# Designing an antibody against RsfS, mutation by mutation

A tryptophan sits on a strand of the ribosomal silencing factor RsfS from Aminobacteriaceae, in a patch that mixes hydrophobic side chains with acidic ones. This protein was the target for an antibody Fv, made of a VH and a VL chain.

Target sequence: MSDKKELVNQYMFLLDALADKRGLDITLMDLGEKSTISDTFILVTANSDIHMGTLLNATEEALDKKGVSSIIEGRNSTQWCLIDAGNIVIHIFSRKGREFYHLEKVWGDCPSYSYEYLD

Starting design: VH: EVQLVQSGAEVKKPGASVKVSCKASGYTFNLVIMHWVRQAPGQGLEWIGYIIPAIDSTTYRRKFQGRVTMTADTSTSTVYMELSSLRSEDTAVYYCARKPLFPLPGLYKVYWGQGTLVTVSS VL: DVQVTQSPSSLSASVGDRVTITCRSSQSVLVRKGKSLLSWYLHKPGKAPQLLIYEASTRASGVPDRFSGSGSGTDFTLTISSLQPEDFATYYCQQENWYPWTFGQGTKVEIK

Backbone model:
């Protein structure tokens, strides 16, 4: 586990984009060497299907502005959509989806940082 | 312990459809990718596509696009692969395979079903 | 599609022999952190494929030490250091970096 500040700064543009669109419970998870494919997850909760779409669009726009390509899975899902940007995967959940899939529990050993509490 | 149990062998005529099931037992069905792979007689393994049951996301190999449909019933931990407009060259053993959606070192395990023989003959 | 080519197509060997099988991918399967998404499988008639090696060189859980994988990027080798009676089977490599997943054509290891 290296510098928390460096990882958060690297992905702040995504965190800010989601916060600007009122994403709920925005969390960055540092997977480090525990994942061989992605270093980092961002989790966010939407309060409606329309809100999920808004967060998805904001994520795509932020990645496009940085020239980062991505693949979207579950675009039509009402519970869970993910954006695979290689080194980082952004997970957009409904509240039910966030509670049911509970990714924080699955990777409970990994450091996580709530956006609300970032300096 | 995880087991994948597939439905039994099928004999079909050309032009028909077949629906093969794959039921997972021994753990929760979420956070996985379910792949389908087949082996025709005397041939190697051929990937057909996958489904991510949790988000109902599918990707199919181009040669099967339009003829294959994969679905999941998360309440019964079962995925299905339906192949339509069957031809004699679709005769094969069809396997489902489970991979973790997000692999971690030490947790990367792939489980295979026992295979389902589908024979297409007139 | 990314093509994966195995060599040889078949071989005859005796128990105790050292066996090597090569696999070449038409495009690099190397990803971040220096891992190559190349797997090796053992397949016997009437049974499901069995994962031996993933990420080019990592032995799957429960796989004996006699199996090892090496290589990076495009060129890979599976080695069986001392062949056992249960090792007579067909071996496949598979790349998982590019969709569609593609398998090599297989290498049949037969008893001499």

All structures and effects on binding described here came from a prediction model, not from laboratory measurements. Binder residues are marked VH or VL, and all others belong to RsfS. Numbering is sequential along each chain.

Each variant was made from the running best. At first that was the starting design, which the model could not place reliably on the target.

## VH Leu31Gly and VH Leu104Pro

Our model suggested that VH Leu31Gly in CDR-H1, together with VH Leu104Pro in CDR-H3, hindered recognition of the target. Glycine loosens a backbone and proline restricts it, but neither design had a dependable placement, so contacts could not explain the result. The starting design was kept.

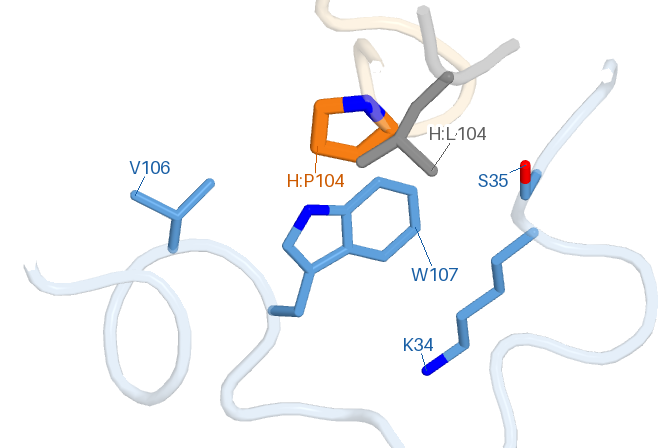
VH Leu104Pro, with the old side chain in gray, the new one in orange, and target residues Lys34, Ser35, Val106 and Trp107 in blue. Throughout, dashed lines are the polar contacts of just the one model drawn; some don't hold up in repeat predictions, and the text doesn't count them.

## VH Leu104Arg

VH Leu104Arg, compared with the running best, was predicted to enhance affinity greatly. The arginine formed a salt bridge with target Asp109, lay against Trp107 and hydrogen-bonded to the backbone of Val106.

Arginine suits such a spot, since its long stem can rest on an aromatic ring while its charged tip reaches an acid. That combination probably helped settle the previously uncertain placement. This variant became the running best.

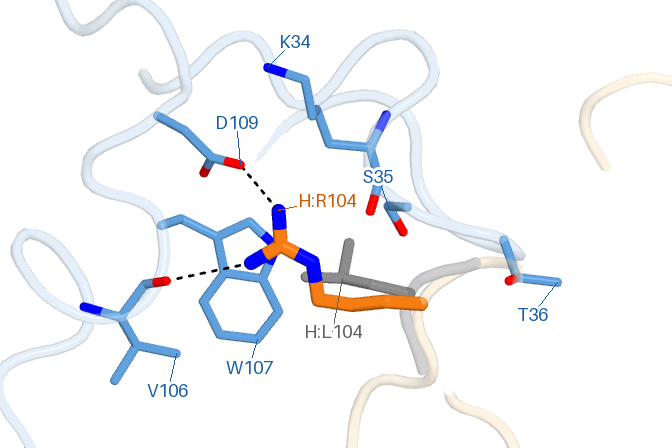
VH Leu104Arg beside target residues including Val106, Trp107 and Asp109.

## VH Asn30Val and VH Arg104Lys

Carrying VH Asn30Val and VH Arg104Lys, the binder formed a weaker predicted interaction than the running best. In CDR-H1, the valine rested against target Tyr101, where asparagine had only grazed Phe100 and Tyr101. The lysine kept the contacts with Val106 and Trp107 but lost the salt bridge to Asp109, and VL Arg32 slipped off Gly86.

Positive charge alone may not substitute for arginine's reach, although either mutation could have been responsible. Neither was kept.

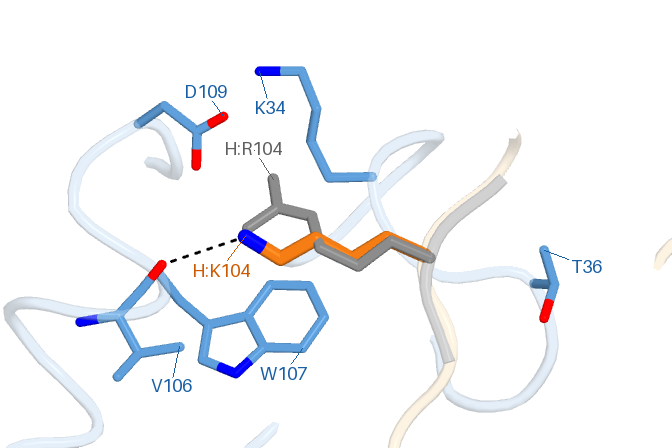
VH Arg104Lys with target Lys34, Thr36, Val106, Trp107 and Asp109.

## VH Pro103Met and VH Pro105Asn

Our model suggested that VH Pro103Met with VH Pro105Asn severely hindered recognition. VH Pro103 had nestled against target Thr36 and Ile37, hydrogen-bonding to Thr36 through its backbone. Methionine lost Ile37 and part of that bonding. The asparagine exchanged a contact with Ser35 for one with Lys34, adding hydrogen bonds to the backbones of Glu33 and Lys34.

The prolines may have held CDR-H3 in a shape that fitted this target loop, something the new bonds could not replace. Both prolines stayed.

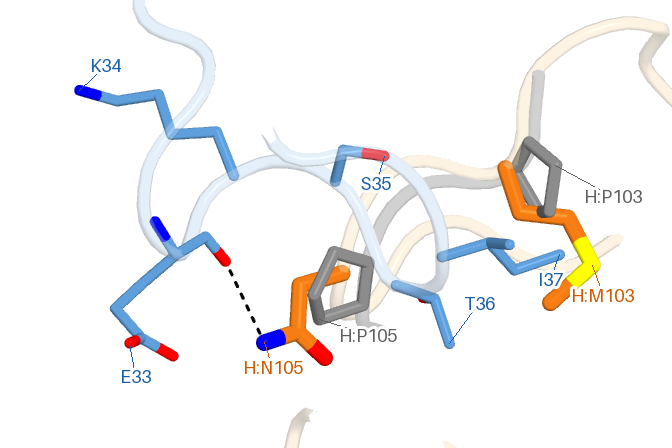
VH Pro103Met and VH Pro105Asn alongside target residues Glu33 to Ile37.

## VL Leu30Met

VL Leu30Met was predicted to preserve affinity at about the level of the running best. Neither side chain at this CDR-L1 position made lasting contact with RsfS, so exchanging one hydrophobic residue for another probably left the interface much as it was. The mutation was not carried forward.

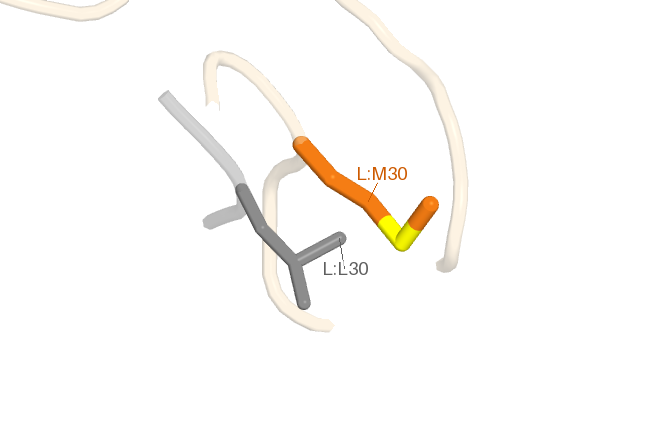
VL Leu30Met, with no target residue near enough to be drawn.

## VH Ile55Leu

With VH Ile55Leu, the binder's modelled interaction was stronger than that of the running best. In CDR-H2, isoleucine had touched target Gly74, Trp80 and Leu82, and leucine retained Trp80 and Leu82. Elsewhere, VL Arg32 left Gly86 and gained a salt bridge with Asp39, while the backbone of VH Ala54 lost a hydrogen bond to Tyr101.

Leucine branches farther from the backbone than isoleucine, which may have let it sit more comfortably on this hydrophobic patch. This variant became the running best.

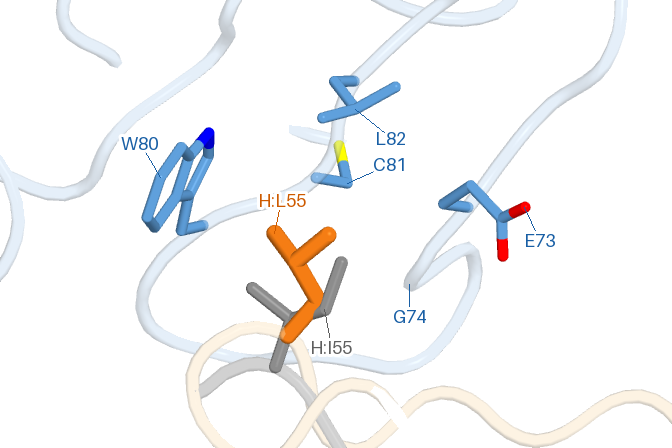
VH Ile55Leu near target Glu73, Gly74, Trp80, Cys81 and Leu82.

## VH Arg104Leu

Our model suggested that VH Arg104Leu, which restored the original residue, greatly hindered recognition. Leucine still leaned on target Trp107, but its hydrocarbon side chain could neither pair with Asp109 nor hydrogen-bond to Val106. VH Pro103 also lost its hydrogen bonds to Thr36, and VH Leu31 parted from Val106, although VH Phe102 reached Trp107.

In this setting, arginine appeared to anchor the surrounding loop, and it remained in the running best.

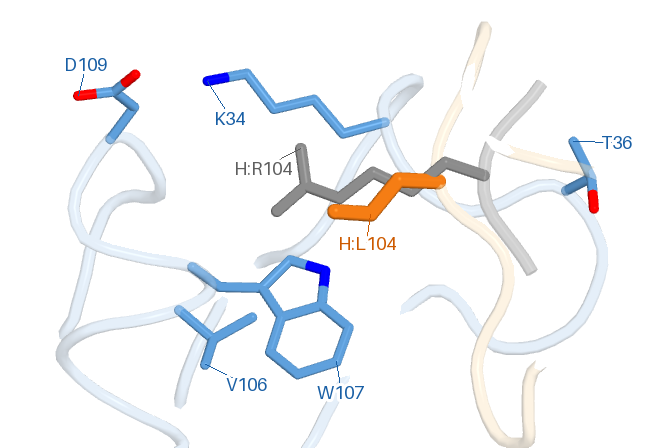
VH Arg104Leu with target Lys34, Thr36, Val106, Trp107 and Asp109.

## VH Arg104Leu and VL Pro100Thr

VH Arg104Leu combined with VL Pro100Thr was predicted to enhance affinity greatly over the running best. The leucine gave up arginine's polar bonds and only brushed target Lys34, Thr36 and Trp107. However, VH Phe102 gained contact with Ile37 and Trp107, and VH Leu55 with Glu73. VH Pro105 left Ser35, and VL Arg32 lost its salt bridge to Asp39.

Because VH Arg104Leu alone had fared so poorly, the difference traced to VL Pro100Thr in CDR-L3. Yet neither proline nor threonine there touched RsfS consistently, so the effect was presumably indirect, perhaps through loop shape or the fit between VH and VL. Both mutations entered the running best.

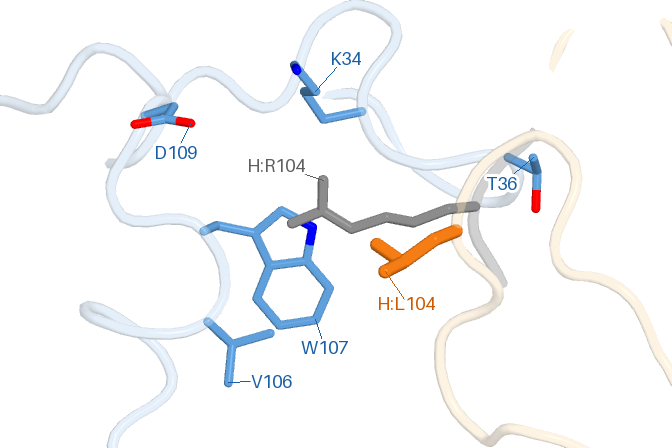
VH Arg104Leu in the paired variant, with target Lys34, Thr36, Val106, Trp107 and Asp109.

## VH Tyr50Leu and VL Lys33Asn

Carrying VH Tyr50Leu and VL Lys33Asn, the binder formed a weaker computed interaction than the running best. The CDR-H2 tyrosine had touched and hydrogen-bonded to target Glu73, whereas leucine made no stable contact. The CDR-L1 lysine had stretched along Thr36, Ile37 and Ser38, bonded to the backbones of Gly32 and Ser35, and formed a salt bridge with Asp39. The shorter, neutral asparagine kept only the Ser35 bond.

VH Ser57 also lost its hydrogen bond to Gly74. Both mutations removed a partner for an acidic residue, so the cost could not be assigned to either. Both were dropped.

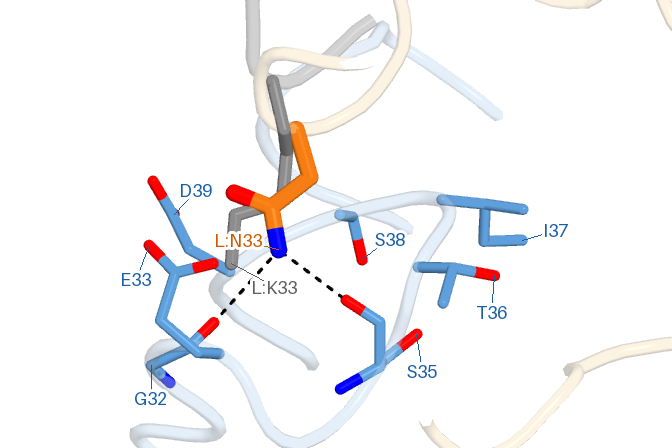
VL Lys33Asn beside target residues including Gly32, Ser35, Ile37 and Asp39.

## VL Tyr99Asp

Our model suggested that VL Tyr99Asp hindered recognition. This CDR-L3 tyrosine had lain across target Ile71 and Glu73 and hydrogen-bonded to Asp84. Aspartate lost those contacts and brought a negative charge close to Glu73, while VH Leu55 shifted from Glu73 to Cys81. Charge repulsion and the missing ring probably both contributed, and the tyrosine stayed.

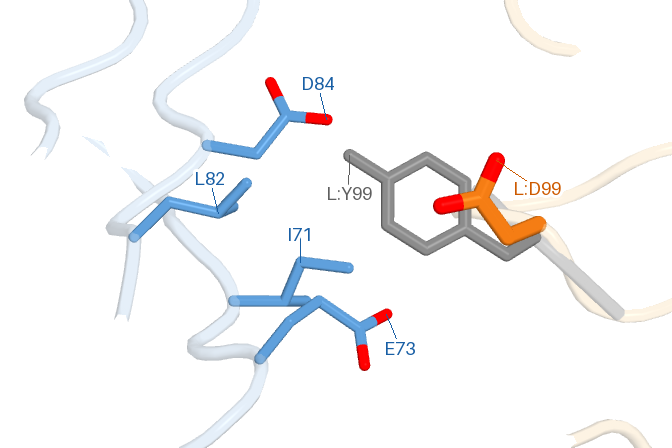
VL Tyr99Asp with target Ile71, Glu73, Leu82 and Asp84.

## VH Ala54Tyr

VH Ala54Tyr, compared with the running best, was predicted to reduce affinity. Despite its size, the tyrosine in CDR-H2 met the same target residues as alanine, Trp80 and Tyr101. VH Phe102 moved from Trp80 to Leu82 and Val89, VH Pro103 lost its hydrogen bond to Thr36, and VL Arg32 gained one to Ser38. The added bulk seemed to disturb the seating of CDR-H3, and alanine was retained.

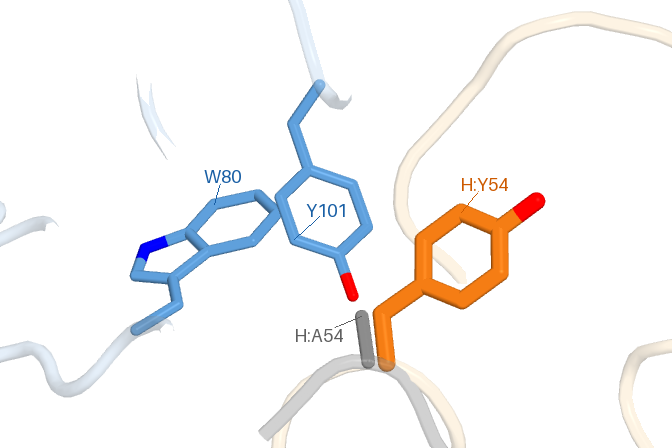
VH Ala54Tyr next to target Trp80 and Tyr101.

## VH Pro105Gln

With VH Pro105Gln, the binder's predicted interaction roughly matched that of the running best. Like proline, glutamine rested against target Lys34 and Thr36, and it added a backbone hydrogen bond with Lys34. Proline therefore seemed dispensable here, hinting that the earlier double proline replacement suffered more from losing VH Pro103, though the background and substitute differed. The running best was unchanged.

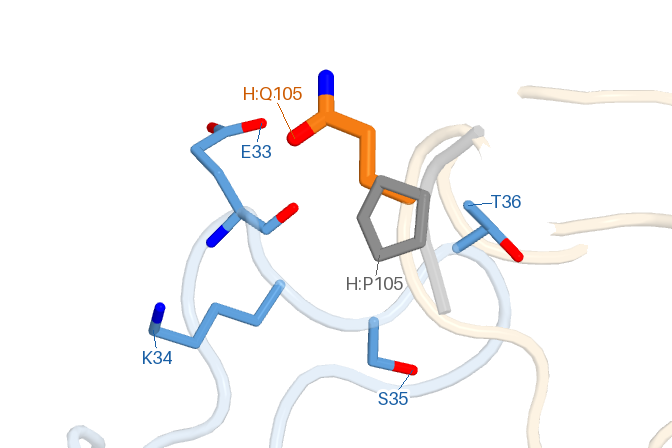
VH Pro105Gln alongside target Glu33, Lys34, Ser35 and Thr36.

## VL Asn97Glu

Our model suggested that VL Asn97Glu had little effect on recognition. Neither residue at this CDR-L3 position engaged RsfS steadily. Unlike the charge introduced by VL Tyr99Asp, this one probably lay far enough from the target's acids to be tolerated. It was not adopted.

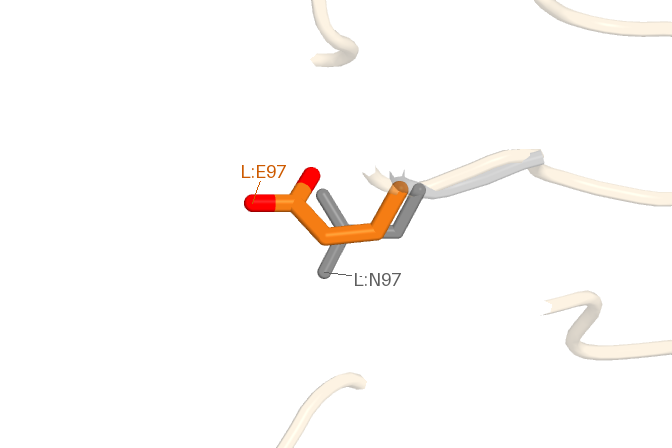
VL Asn97Glu, with no target residue within drawing range.

## VH Tyr50Asn and VL Tyr99Asn

VH Tyr50Asn with VL Tyr99Asn was predicted to reduce affinity relative to the running best. VH Asn50 lost the tyrosine's hold on target Glu73. VL Asn99 hydrogen-bonded to Glu73, but gave up the ring's contacts and the bond to Asp84. Among other shifts, VH Phe102 and VL Lys33 both came away from Ile37.

Polarity alone apparently could not replace the reach and flat surface of the tyrosines, although their separate contributions remained unresolved. Both tyrosines stayed.

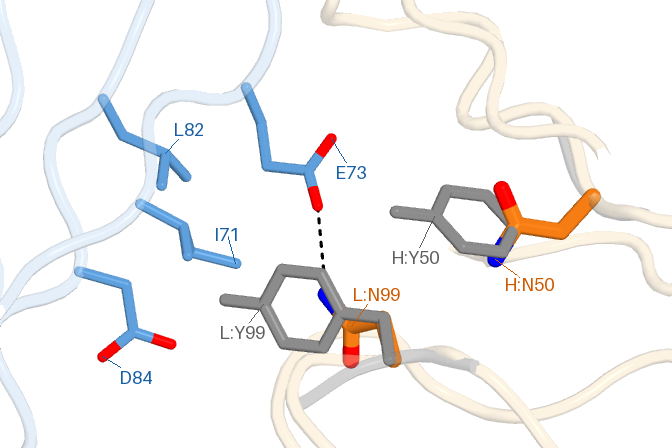
VL Tyr99Asn and VH Tyr50Asn with target Ile71, Glu73, Leu82 and Asp84.

## VH Leu55Trp

Carrying VH Leu55Trp, the binder formed a far weaker modelled interaction than the running best. Tryptophan kept leucine's contacts with target Glu73, Trp80 and Leu82, reached Gly74 and hydrogen-bonded to the backbone of Trp80. CDR-H3 also gained contact with Leu82 and Ser35.

Within CDR-H2, however, VH Tyr50 no longer lay against Glu73, VH Ala54 left Tyr101, and VH Ser57 lost its bond to Gly74. The large ring may have gained its contacts by displacing its neighbours. Leucine was kept.

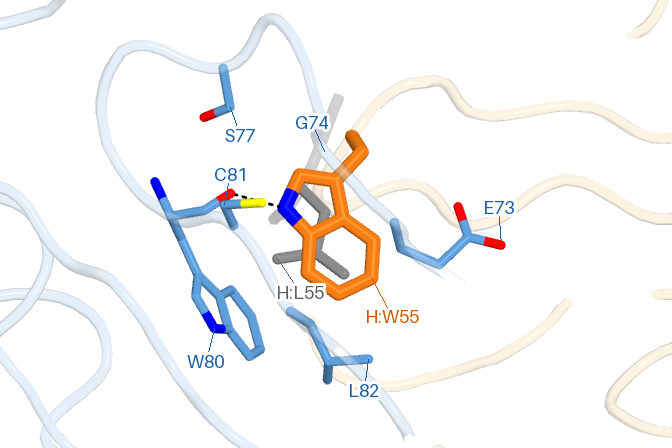
VH Leu55Trp among target residues including Glu73, Gly74, Trp80 and Leu82.

## The resulting design

The best design overall came from combining VH Arg104Leu with VL Pro100Thr. Since VH position 104 had returned to leucine, it differed from the start only by VH Ile55Leu and VL Pro100Thr. Its predicted binding was far better, and its interface was modelled with confidence.

Final design: VH: EVQLVQSGAEVKKPGASVKVSCKASGYTFNLVIMHWVRQAPGQGLEWIGYIIPALDSTTYRRKFQGRVTMTADTSTSTVYMELSSLRSEDTAVYYCARKPLFPLPGLYKVYWGQGTLVTVSS VL: DVQVTQSPSSLSASVGDRVTITCRSSQSVLVRKGKSLLSWYLHKPGKAPQLLIYEASTRASGVPDRFSGSGSGTDFTLTISSLQPEDFATYYCQQENWYTWTFGQGTKVEIK

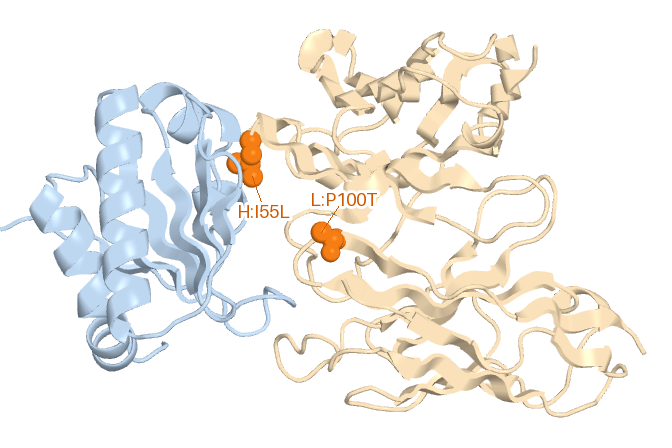
The whole complex, with RsfS in pale blue, the binder in pale orange, and the side chains of VH Leu55 and VL Thr100 as orange spheres.

## What RsfS wants from a binder

The predictions favored closely fitting hydrophobic residues around target Trp80: a small VH Ala54, leucines at VH positions 31 and 55, and the aromatic VH Phe102, which also reached Ile37, Phe41, His91 and Trp107.

The target's acids were best met by hydrogen-bond donors and positive charges. VH Tyr50 and VH Ser57 engaged Glu73, VL Tyr99 and VL Arg32 engaged Asp84, and VL Lys33 paired with Asp39. VH Pro103 held the loop at Thr36 and Ile37.

Context mattered at VH position 104. Arginine was favored while VL Pro100 was present, but leucine did well with VL Thr100. Arginine with that threonine was never tested.

The predictions argued against bulky rings at VH positions 54 and 55, negative charge at VL position 99, shortening the side chains that reached the acids, and replacing VH Pro103 and VH Pro105 together.